Biochemist: The target is Lsm5, a subunit of the LSM complex from Schizosaccharomyces pombe. The binder is an antibody Fv.

Target sequence: MSMTILPLELIDKCIGSNLWVIMKSEREFAGTLVGFDDYVNIVLKDVTEYDTVTGVTEKHSEMLLNGNGMCMLIPGGKPE

Starting design: VH: QVQLQESGPGLVKPSETLSLTCTVSGFRIDLDDFHWVRQAPGKGLEWLGVIYIDGDTDYNTPFTSRLTISVDTSKNQFSLKLSSVTAADTAVYYCARFHITGDVHWGQGTLVTVSS VL: EIVLTQSPDFQSVTPKEKVTITCRASQSVWSKLHWYQQKPDQSPKLLIKHGRILASGIPSRFSGSGSGTDFTLTINSLEAEDAATYYCQQLKDRPHTFGQGTKLEIK

Computed backbone of the complex, before any changes:
């Protein structure tokens, strides 16, 4: 198994908490972390999606984010 | 609305191969990992193994030489074969899904008795 | 292999009392631990996921706490229907082992 040992433990500590996800693209997501796998694919609930170019937002009840597209995972959610 | 149902013979002779199938409905089996767990009468739960989305498998150590888990995506089924069975393999066999969100689905379980 | 040791193995309890069941892992499982309830001739039923999160449809008298190696399942104000066997399961490493079980009976 290919492992990202220390980063995965940090993500595990965030289960049930708000997470701010910055994608490699022009998208950001804020939501509650409900699960993840060894490849840092994550499931969020109660999600706000931000288009950082246009400022448009969209709500999703639940979504899966692919780990390959992520740049940063920030515990605590997106600041106001 | 994910449902799992085990099927197969309830009686298997010693030294033969135990063969079970799990039929999955309400969910495509090529979209998650699927597991087998068993429980001997009056005993606890024992994890047997998993088949992953990509078709790779992992087996619990005592079973690595005897256990095969396979998938048939066209029938939305996955299967268990346990060779060279003895009375110690008598158990209720469950198929299960353990999703990364923590959601869990179990089959009803099927009793397999190993007896002459 | 990660060994999960539950305590107690068996407990006879009075309705409305608080019940505490523990699960100790031989090495850290982070929060990747689930609690199940199993009644005779039934499949295990998920109670608590990720050590502390109440599963959908489970009464709030059930709660879970802990992370790493020490986990606790609590039943506040036990009801007669809670007579069952309880198992912990870790999903940190394969094999995804279970605890030996804790049987609760009603006095």
């Amino acid at each position: 198994m290919s492992m990202t040992i220390l980063p995965l433990e940090l993500i595990d500590k965030c289960i049930g908490s708000n997470l701010w996800v910055i994608m490699k693209s022009e998208r950001e997501f804020a939501g509650t972390l409900v699960g993840f796998d060894d490849y840092v694919n994550i499931v969020l609930k109660d999600v706000t999606e931000y288009d950082t170019v246009t400022g448009v937002t969209e709500k999703h009840s639940e979504m899966l984010l692919n780990g390959n597209g992520m740049c940063m995972l920030i515990p605590g959610g997106k600041p106001e | 609305q994910v449902q799992l149902q085990e099927s197969g013979p309830g009686l298997v002779k010693p030294s033969e191969t135990l063969s079970l199938t799990c039929t999955v409905s309400g969910f495509r089996i090529d979209l998650d990992d699927f597991h087998w767990v068993r429980q001997a009468p009056g005993k606890g739960l024992e994890w047997l193994g998993v088949i992953y989305i990509d078709g790779d498998t992992d087996y619990n150590t005592p079973f690595t030489s005897r256990l095969t888990i396979s998938v048939d995506t066209s029938k939305n089924q996955f299967s268990l074969k346990l060779s060279s069975v003895t009375a110690a393999d008598t158990a209720v066999y469950y198929c299960a899904r353990f999703h990364i969100t923590g959601d869990v689905h179990w089959g009803q379980g099927t009793l397999v008795t190993v007896s002459s | 292999e990660i060994v999960l040791t539950q305590s107690p193995d068996f407990q006879s309890v009075t309705p409305k009392e608080k019940v505490t069941i523990t699960c100790r892992a031989s090495q850290s499982v982070w929060s990747k631990l689930h609690w199940y309830q199993q009644k005779p001739d039934q499949s295990p039923k998920l109670l608590i996921k990720h050590g502390r999160i109440l599963a959908s449809g489970i009464p709030s008298r059930f709660s879970g706490s802990g992370s790493g190696t020490d986990f606790t399942l609590t039943i506040n104000s036990l009801e007669a229907e809670d007579a069952a066997t309880y198992y912990c399961q870790q999903l940190k490493d394969r094999p995804h082992t279970f605890g030996q079980g804790t049987k609760l009976e009603i006095k």

Where does the antibody sit?

Structural biologist: Across a helix, a loop and neighbouring strands. Every structure and outcome here is computed, and none rests on a binding measurement. H: and L: mark the antibody's heavy and light chains, target residues have no prefix, and numbering is sequential along each chain.

Biochemist: What happens with H:D56T and L:R52K?

Structural biologist: H:D56, in CDR-H2, has no stable target contact, while L:R52, in CDR-L2, hydrogen-bonds to the backbone of I15 in the target's loop. The prediction is essentially unchanged, so the start remains the running best. Lysine, also a donor, keeps that bond, and L:W30 adds contact with F36.

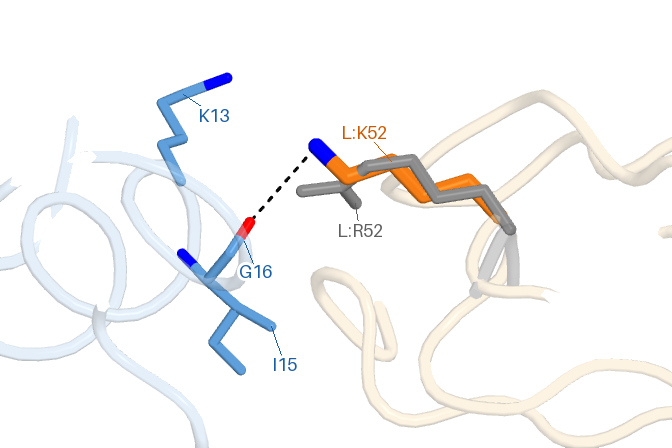
L:R52K near K13, I15 and G16, with the old side chain gray, the new one orange and target residues blue. Throughout, dashed lines are the polar contacts of just the one model drawn; the text goes by what most predictions agree on, which may be fewer bonds.

Biochemist: And L:W30R?

Structural biologist: This CDR-L1 tryptophan lies against L8, E9 and D12 on the helix. The swap is a predicted loss, with no reliable placement of the antibody. Arginine could complement the acidic residues, but apparently that cannot replace a broad aromatic face.

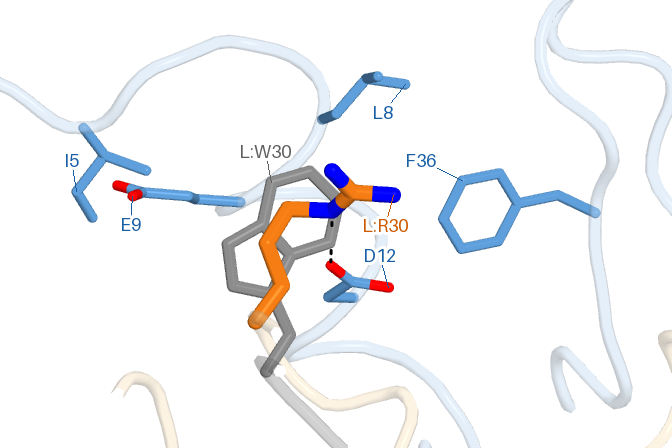
L:W30R beside L8, E9, D12 and F36.

Biochemist: What about H:D30S with L:K32R?

Structural biologist: H:D30, in CDR-H1, has no regular partner; L:K32, in CDR-L1, rests against F36. Together the swaps bring a predicted loss and an uncertain pose. Arginine's wider tip may fit poorly beside F36, though this variant cannot separate the two effects.

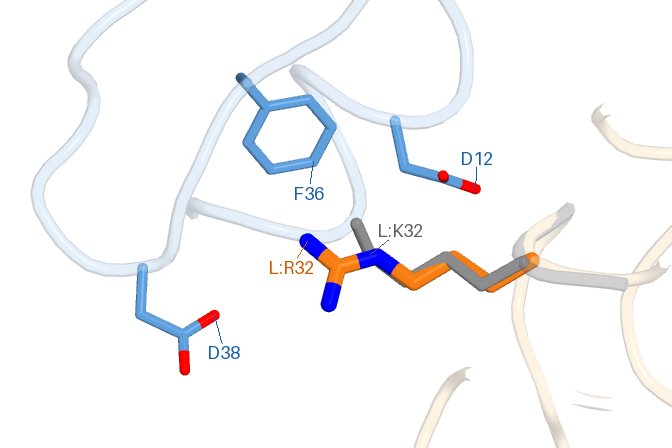
L:K32R near D12, F36 and D38.

Biochemist: How does H:I100T with L:W30E fare?

Structural biologist: H:I100, in CDR-H3, covers strand residues F36 and D37, and L:W30 covers the helix. A predicted loss follows, without a dependable pose. Both swaps remove nonpolar surface, and glutamate may also be repelled by E9 and D12.

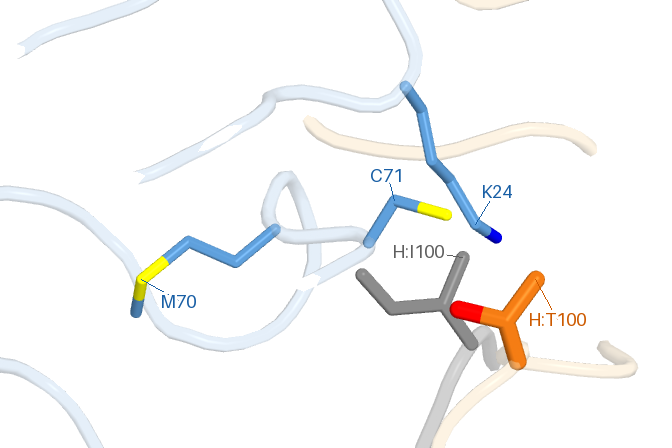
H:I100T, with the old binder laid onto the new pose and K24, M70 and C71 drawn.

Biochemist: And L:W30N with L:R52K?

Structural biologist: The original residues touch the helix and the I15 backbone, respectively. This variant shows a predicted loss, and its contacts are uncertain. Since L:R52K is tolerated in the first variant, the small, polar asparagine is the likelier cause.

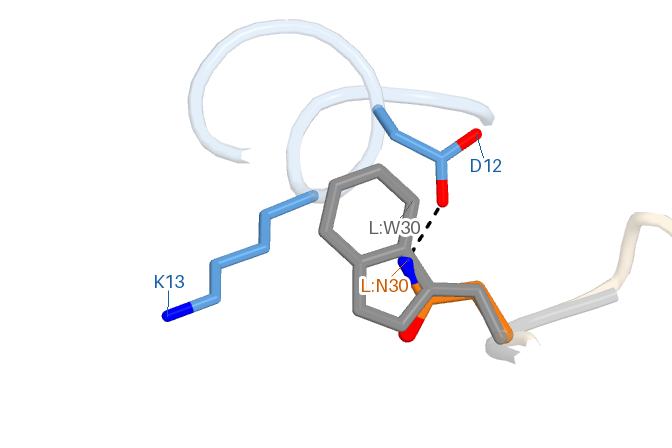
L:W30N near D12 and K13, with the old binder laid onto the new pose.

Biochemist: What do H:R28M and H:D58S do?

Structural biologist: Neither H:R28 in CDR-H1 nor H:D58 in CDR-H2 consistently touches the target. The pair gives a predicted gain and becomes the running best. The new residues make no stable contact either, but H:L31 now meets L64, and H:I100 reaches N41. The heavy-chain loops may settle differently against the strands, though neither swap can be credited alone.

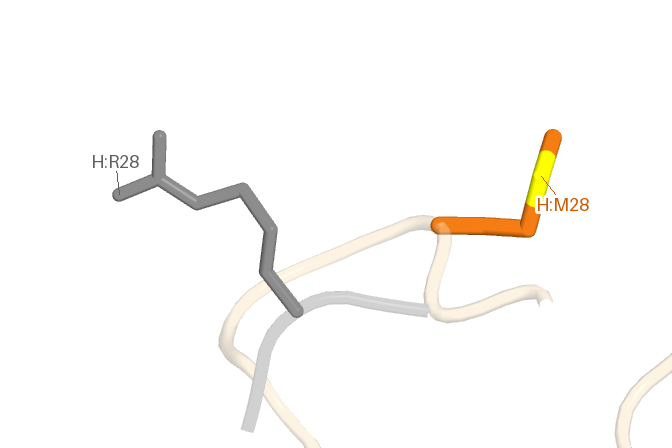
H:R28M, with the old binder laid onto the new pose and no target residue close enough to draw.

Biochemist: On that background, what about H:F98E?

Structural biologist: H:F98 belongs to CDR-H3 but lacks a lasting target contact. The result is about level, so the swap is not kept. Glutamate finds no partner, and H:T101 loses its contact with V34 at no evident cost.

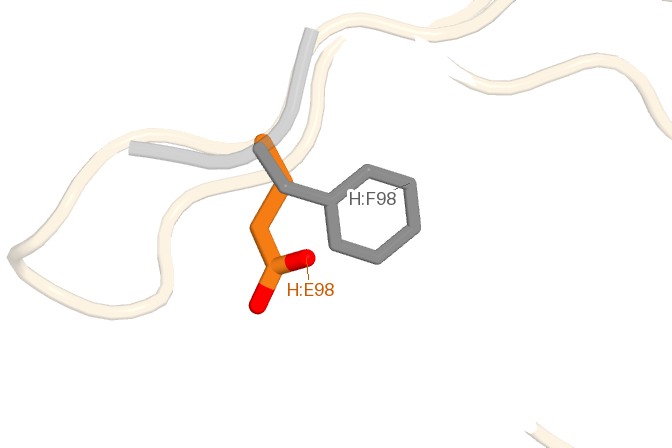
H:F98E, with no target residue close enough to draw.

Biochemist: And H:F34Y?

Structural biologist: This CDR-H1 phenylalanine has no regular target partner. The prediction hardly moves, and the running best stands. Tyrosine's added hydroxyl picks up nothing on the target, while H:I100 loses touch with N41.

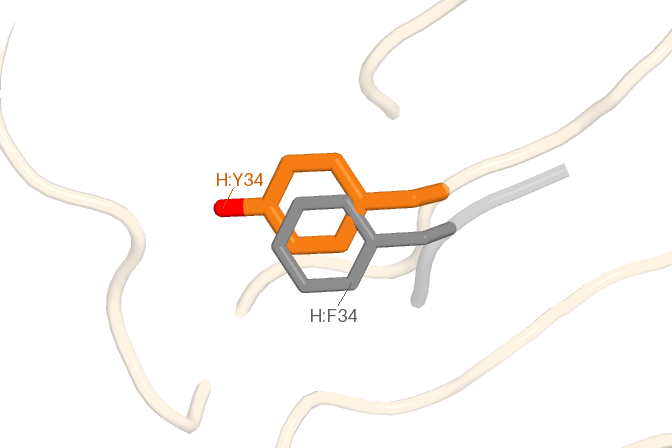
H:F34Y, with no target residue in drawing range.

Biochemist: How about H:I53V with L:D93E?

Structural biologist: These positions, in CDR-H2 and CDR-L3, do not steadily engage the target. Neither gain nor loss is predicted, and both swaps are dropped. They are conservative and create no contacts, which probably explains the indifference.

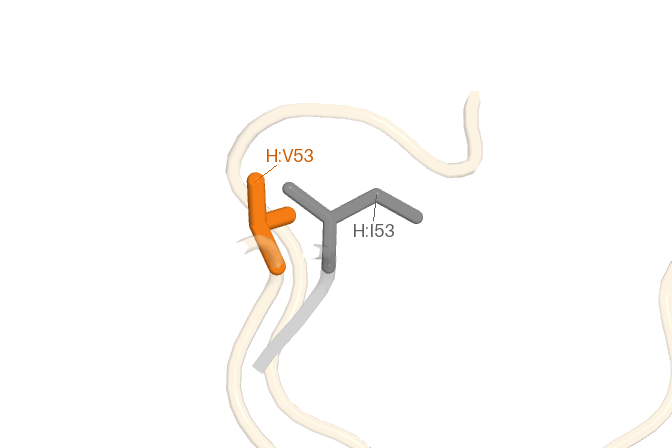
H:I53V, with no target residue near enough to show.

Biochemist: What comes of L:S31Y with L:R52D?

Structural biologist: L:S31, in CDR-L1, hydrogen-bonds to D12 through both backbone and side chain, and L:R52 bonds to the I15 backbone. The predicted loss is large, leaving no trustworthy pose. Tyrosine may be too bulky for serine's place, and aspartate cannot donate a hydrogen bond to a backbone carbonyl. Either or both could be responsible.

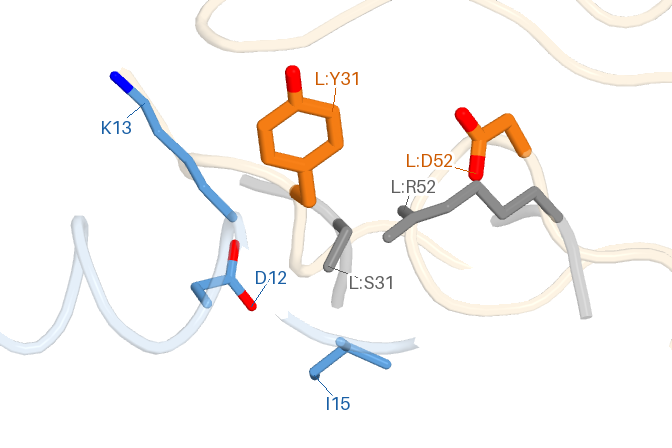
L:S31Y and L:R52D near D12, K13 and I15.

Biochemist: And L:R52K with L:R94Y?

Structural biologist: L:R52 holds the I15 backbone, whereas L:R94, in CDR-L3, has no stable partner. The variant roughly ties the running best and is set aside. Lysine preserves the hydrogen bond and tyrosine adds no contact, so the interface looks much the same.

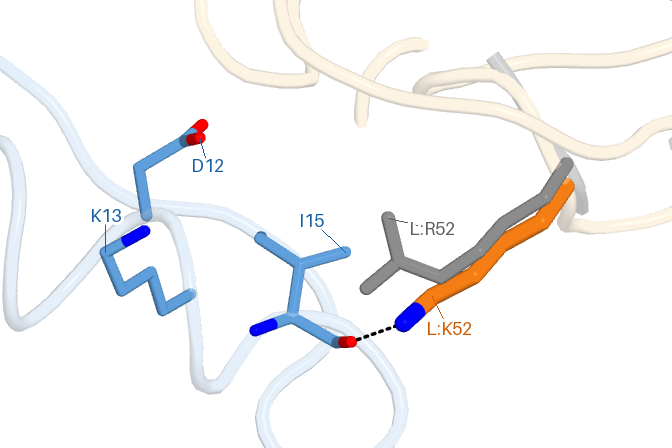
L:R52K beside D12, K13 and I15.

Biochemist: What if L:R52K comes with H:I29D?

Structural biologist: L:R52 has its bond to I15; H:I29, in CDR-H1, makes no persistent contact. There is no clear predicted change, and the running best stays. Aspartate gains no partner, and lysine only grazes I15. H:I100 loses N41, H:T101 loses V43, and L:H50 loses a hydrogen bond to the V34 backbone. The contacts do not explain why this costs so little.

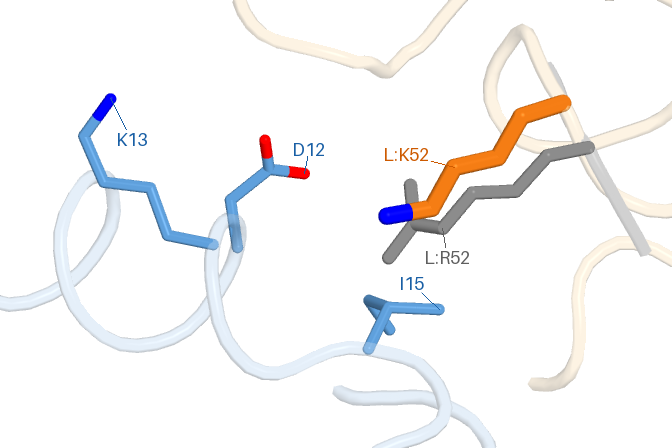
L:R52K with D12, K13 and I15 drawn.

Biochemist: What about H:I100W with H:T101R?

Structural biologist: In the running best, these CDR-H3 neighbours sit on the strands, H:I100 against F36, D37, N41 and V43, and H:T101 against V34 and V43. Replacing them causes a large predicted loss. No convincing pose emerges, perhaps because this patch lacks room for two much bigger side chains.

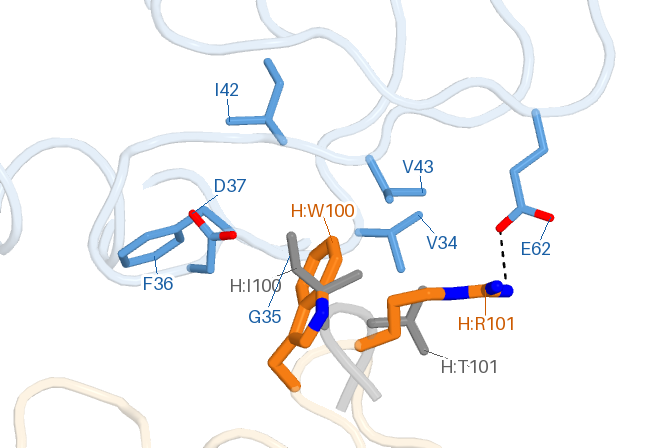
H:I100W and H:T101R near V34, F36, D37 and V43.

Biochemist: And H:I100M with L:W30H?

Structural biologist: H:I100 has those same strand contacts, and L:W30 here touches L6, L8, E9 and D12. This is another large predicted loss, with the antibody's placement unresolved. Histidine offers less surface than tryptophan, and methionine is more flexible than branched isoleucine, so both patches may suffer.

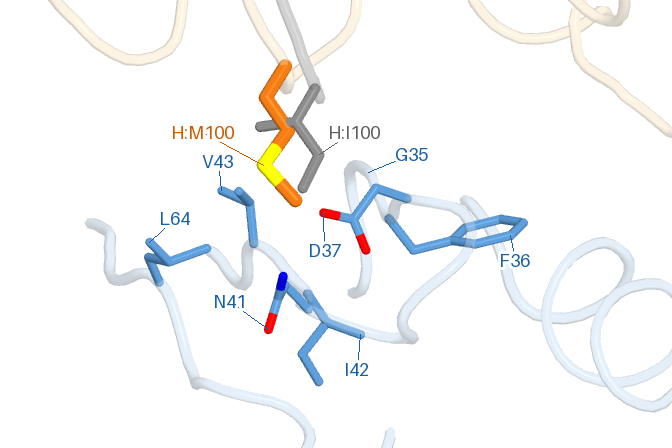
H:I100M near F36, D37, N41, V43 and L64.

Biochemist: How does H:D30S with L:R52K fare?

Structural biologist: Of the two old residues, only L:R52 has a steady partner, the I15 backbone. The prediction stays about even, so neither swap is adopted. Serine makes no stable contact, lysine just brushes I15, and H:L31 loses L64. Tolerance of H:D30S here hints that L:K32R drives the loss when those two are paired.

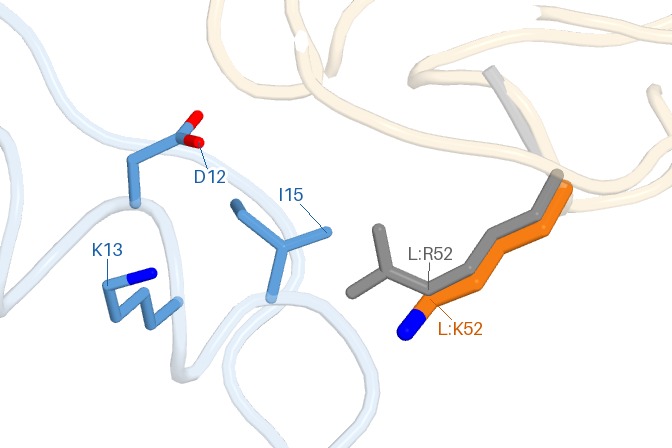
L:R52K alongside D12, K13 and I15.

Biochemist: What happens with H:I29D and H:Y52K?

Structural biologist: Neither H:I29 nor H:Y52, in CDR-H2, has a lasting hold on the target. A predicted gain makes this variant the running best. The new residues also lack stable contacts, so the interface offers no explanation. An indirect effect on loop shape or charge is possible, from either swap or both.

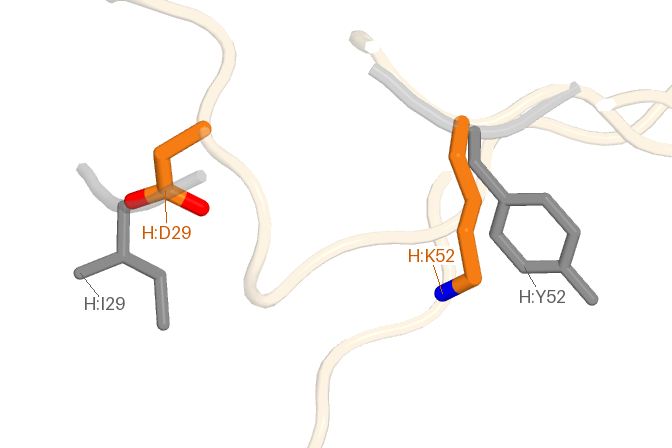
H:I29D and H:Y52K, with the old binder laid onto the new pose and no target residue close enough to draw.

Biochemist: And L:R52K alone on that background?

Structural biologist: Arginine still bonds to the I15 backbone. The swap yields a slight predicted gain and is carried forward. Lysine makes the same bond, so the contacts do not account for the edge. With no gain in the earlier variants containing it, any advantage seems small and may depend on context.

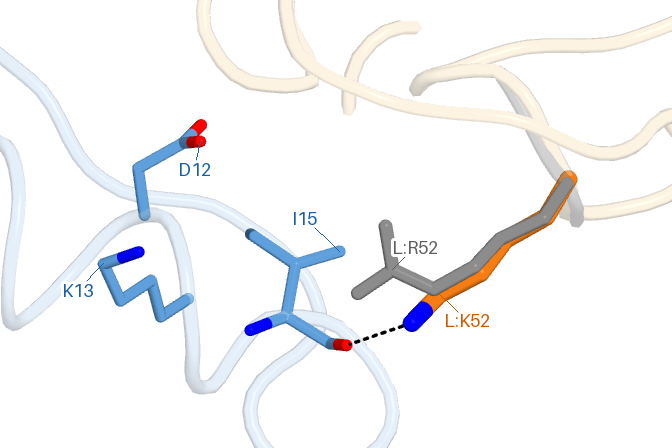
L:R52K near D12, K13 and I15.

Biochemist: Which design comes out best overall?

Structural biologist: That one, carrying H:R28M, H:I29D, H:Y52K, H:D58S and L:R52K. It is a large predicted gain over the start, with moderate confidence in the modelled interface.

Final design: VH: QVQLQESGPGLVKPSETLSLTCTVSGFMDDLDDFHWVRQAPGKGLEWLGVIKIDGDTSYNTPFTSRLTISVDTSKNQFSLKLSSVTAADTAVYYCARFHITGDVHWGQGTLVTVSS VL: EIVLTQSPDFQSVTPKEKVTITCRASQSVWSKLHWYQQKPDQSPKLLIKHGKILASGIPSRFSGSGSGTDFTLTINSLEAEDAATYYCQQLKDRPHTFGQGTKLEIK

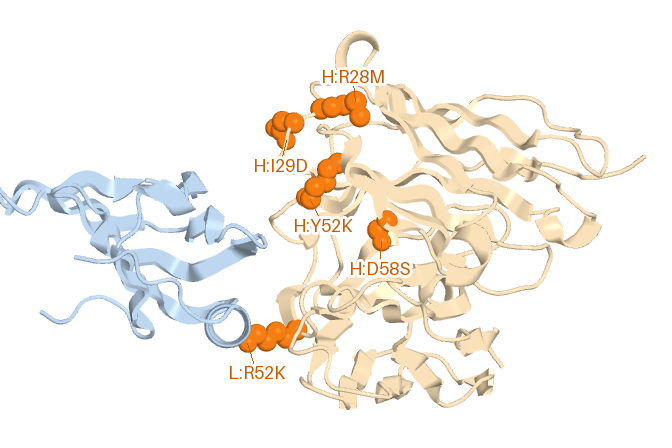
The whole final complex, with the target pale blue, the binder pale orange and side chains that differ from the start as orange spheres.

Biochemist: So what does this target want from a binder?

Structural biologist: On the helix, the predictions favor a broad aromatic side chain, L:W30, against L8, E9 and D12; every variant replacing it fares worse. Beside it, small, polar L:S31 hydrogen-bonds to D12. The I15 backbone suits a long donor, L:K52 or L:R52, while L:H50 rests on I15 and bonds to the V34 backbone.

On the strands, they favor compact, branched side chains: H:I100 over F36, D37, N41 and V43, H:T101 over V34 and V43, and H:L31 against L64. The clearer predicted gains come from paired swaps in CDR-H1 and CDR-H2 outside the direct contacts, although other peripheral swaps change little.

The predictions argue against a charged or smaller replacement for L:W30. More tentatively, because these swaps come in pairs, they disfavor replacing H:I100, adding bulk at H:T101 or L:S31, and making L:K32R or L:R52D.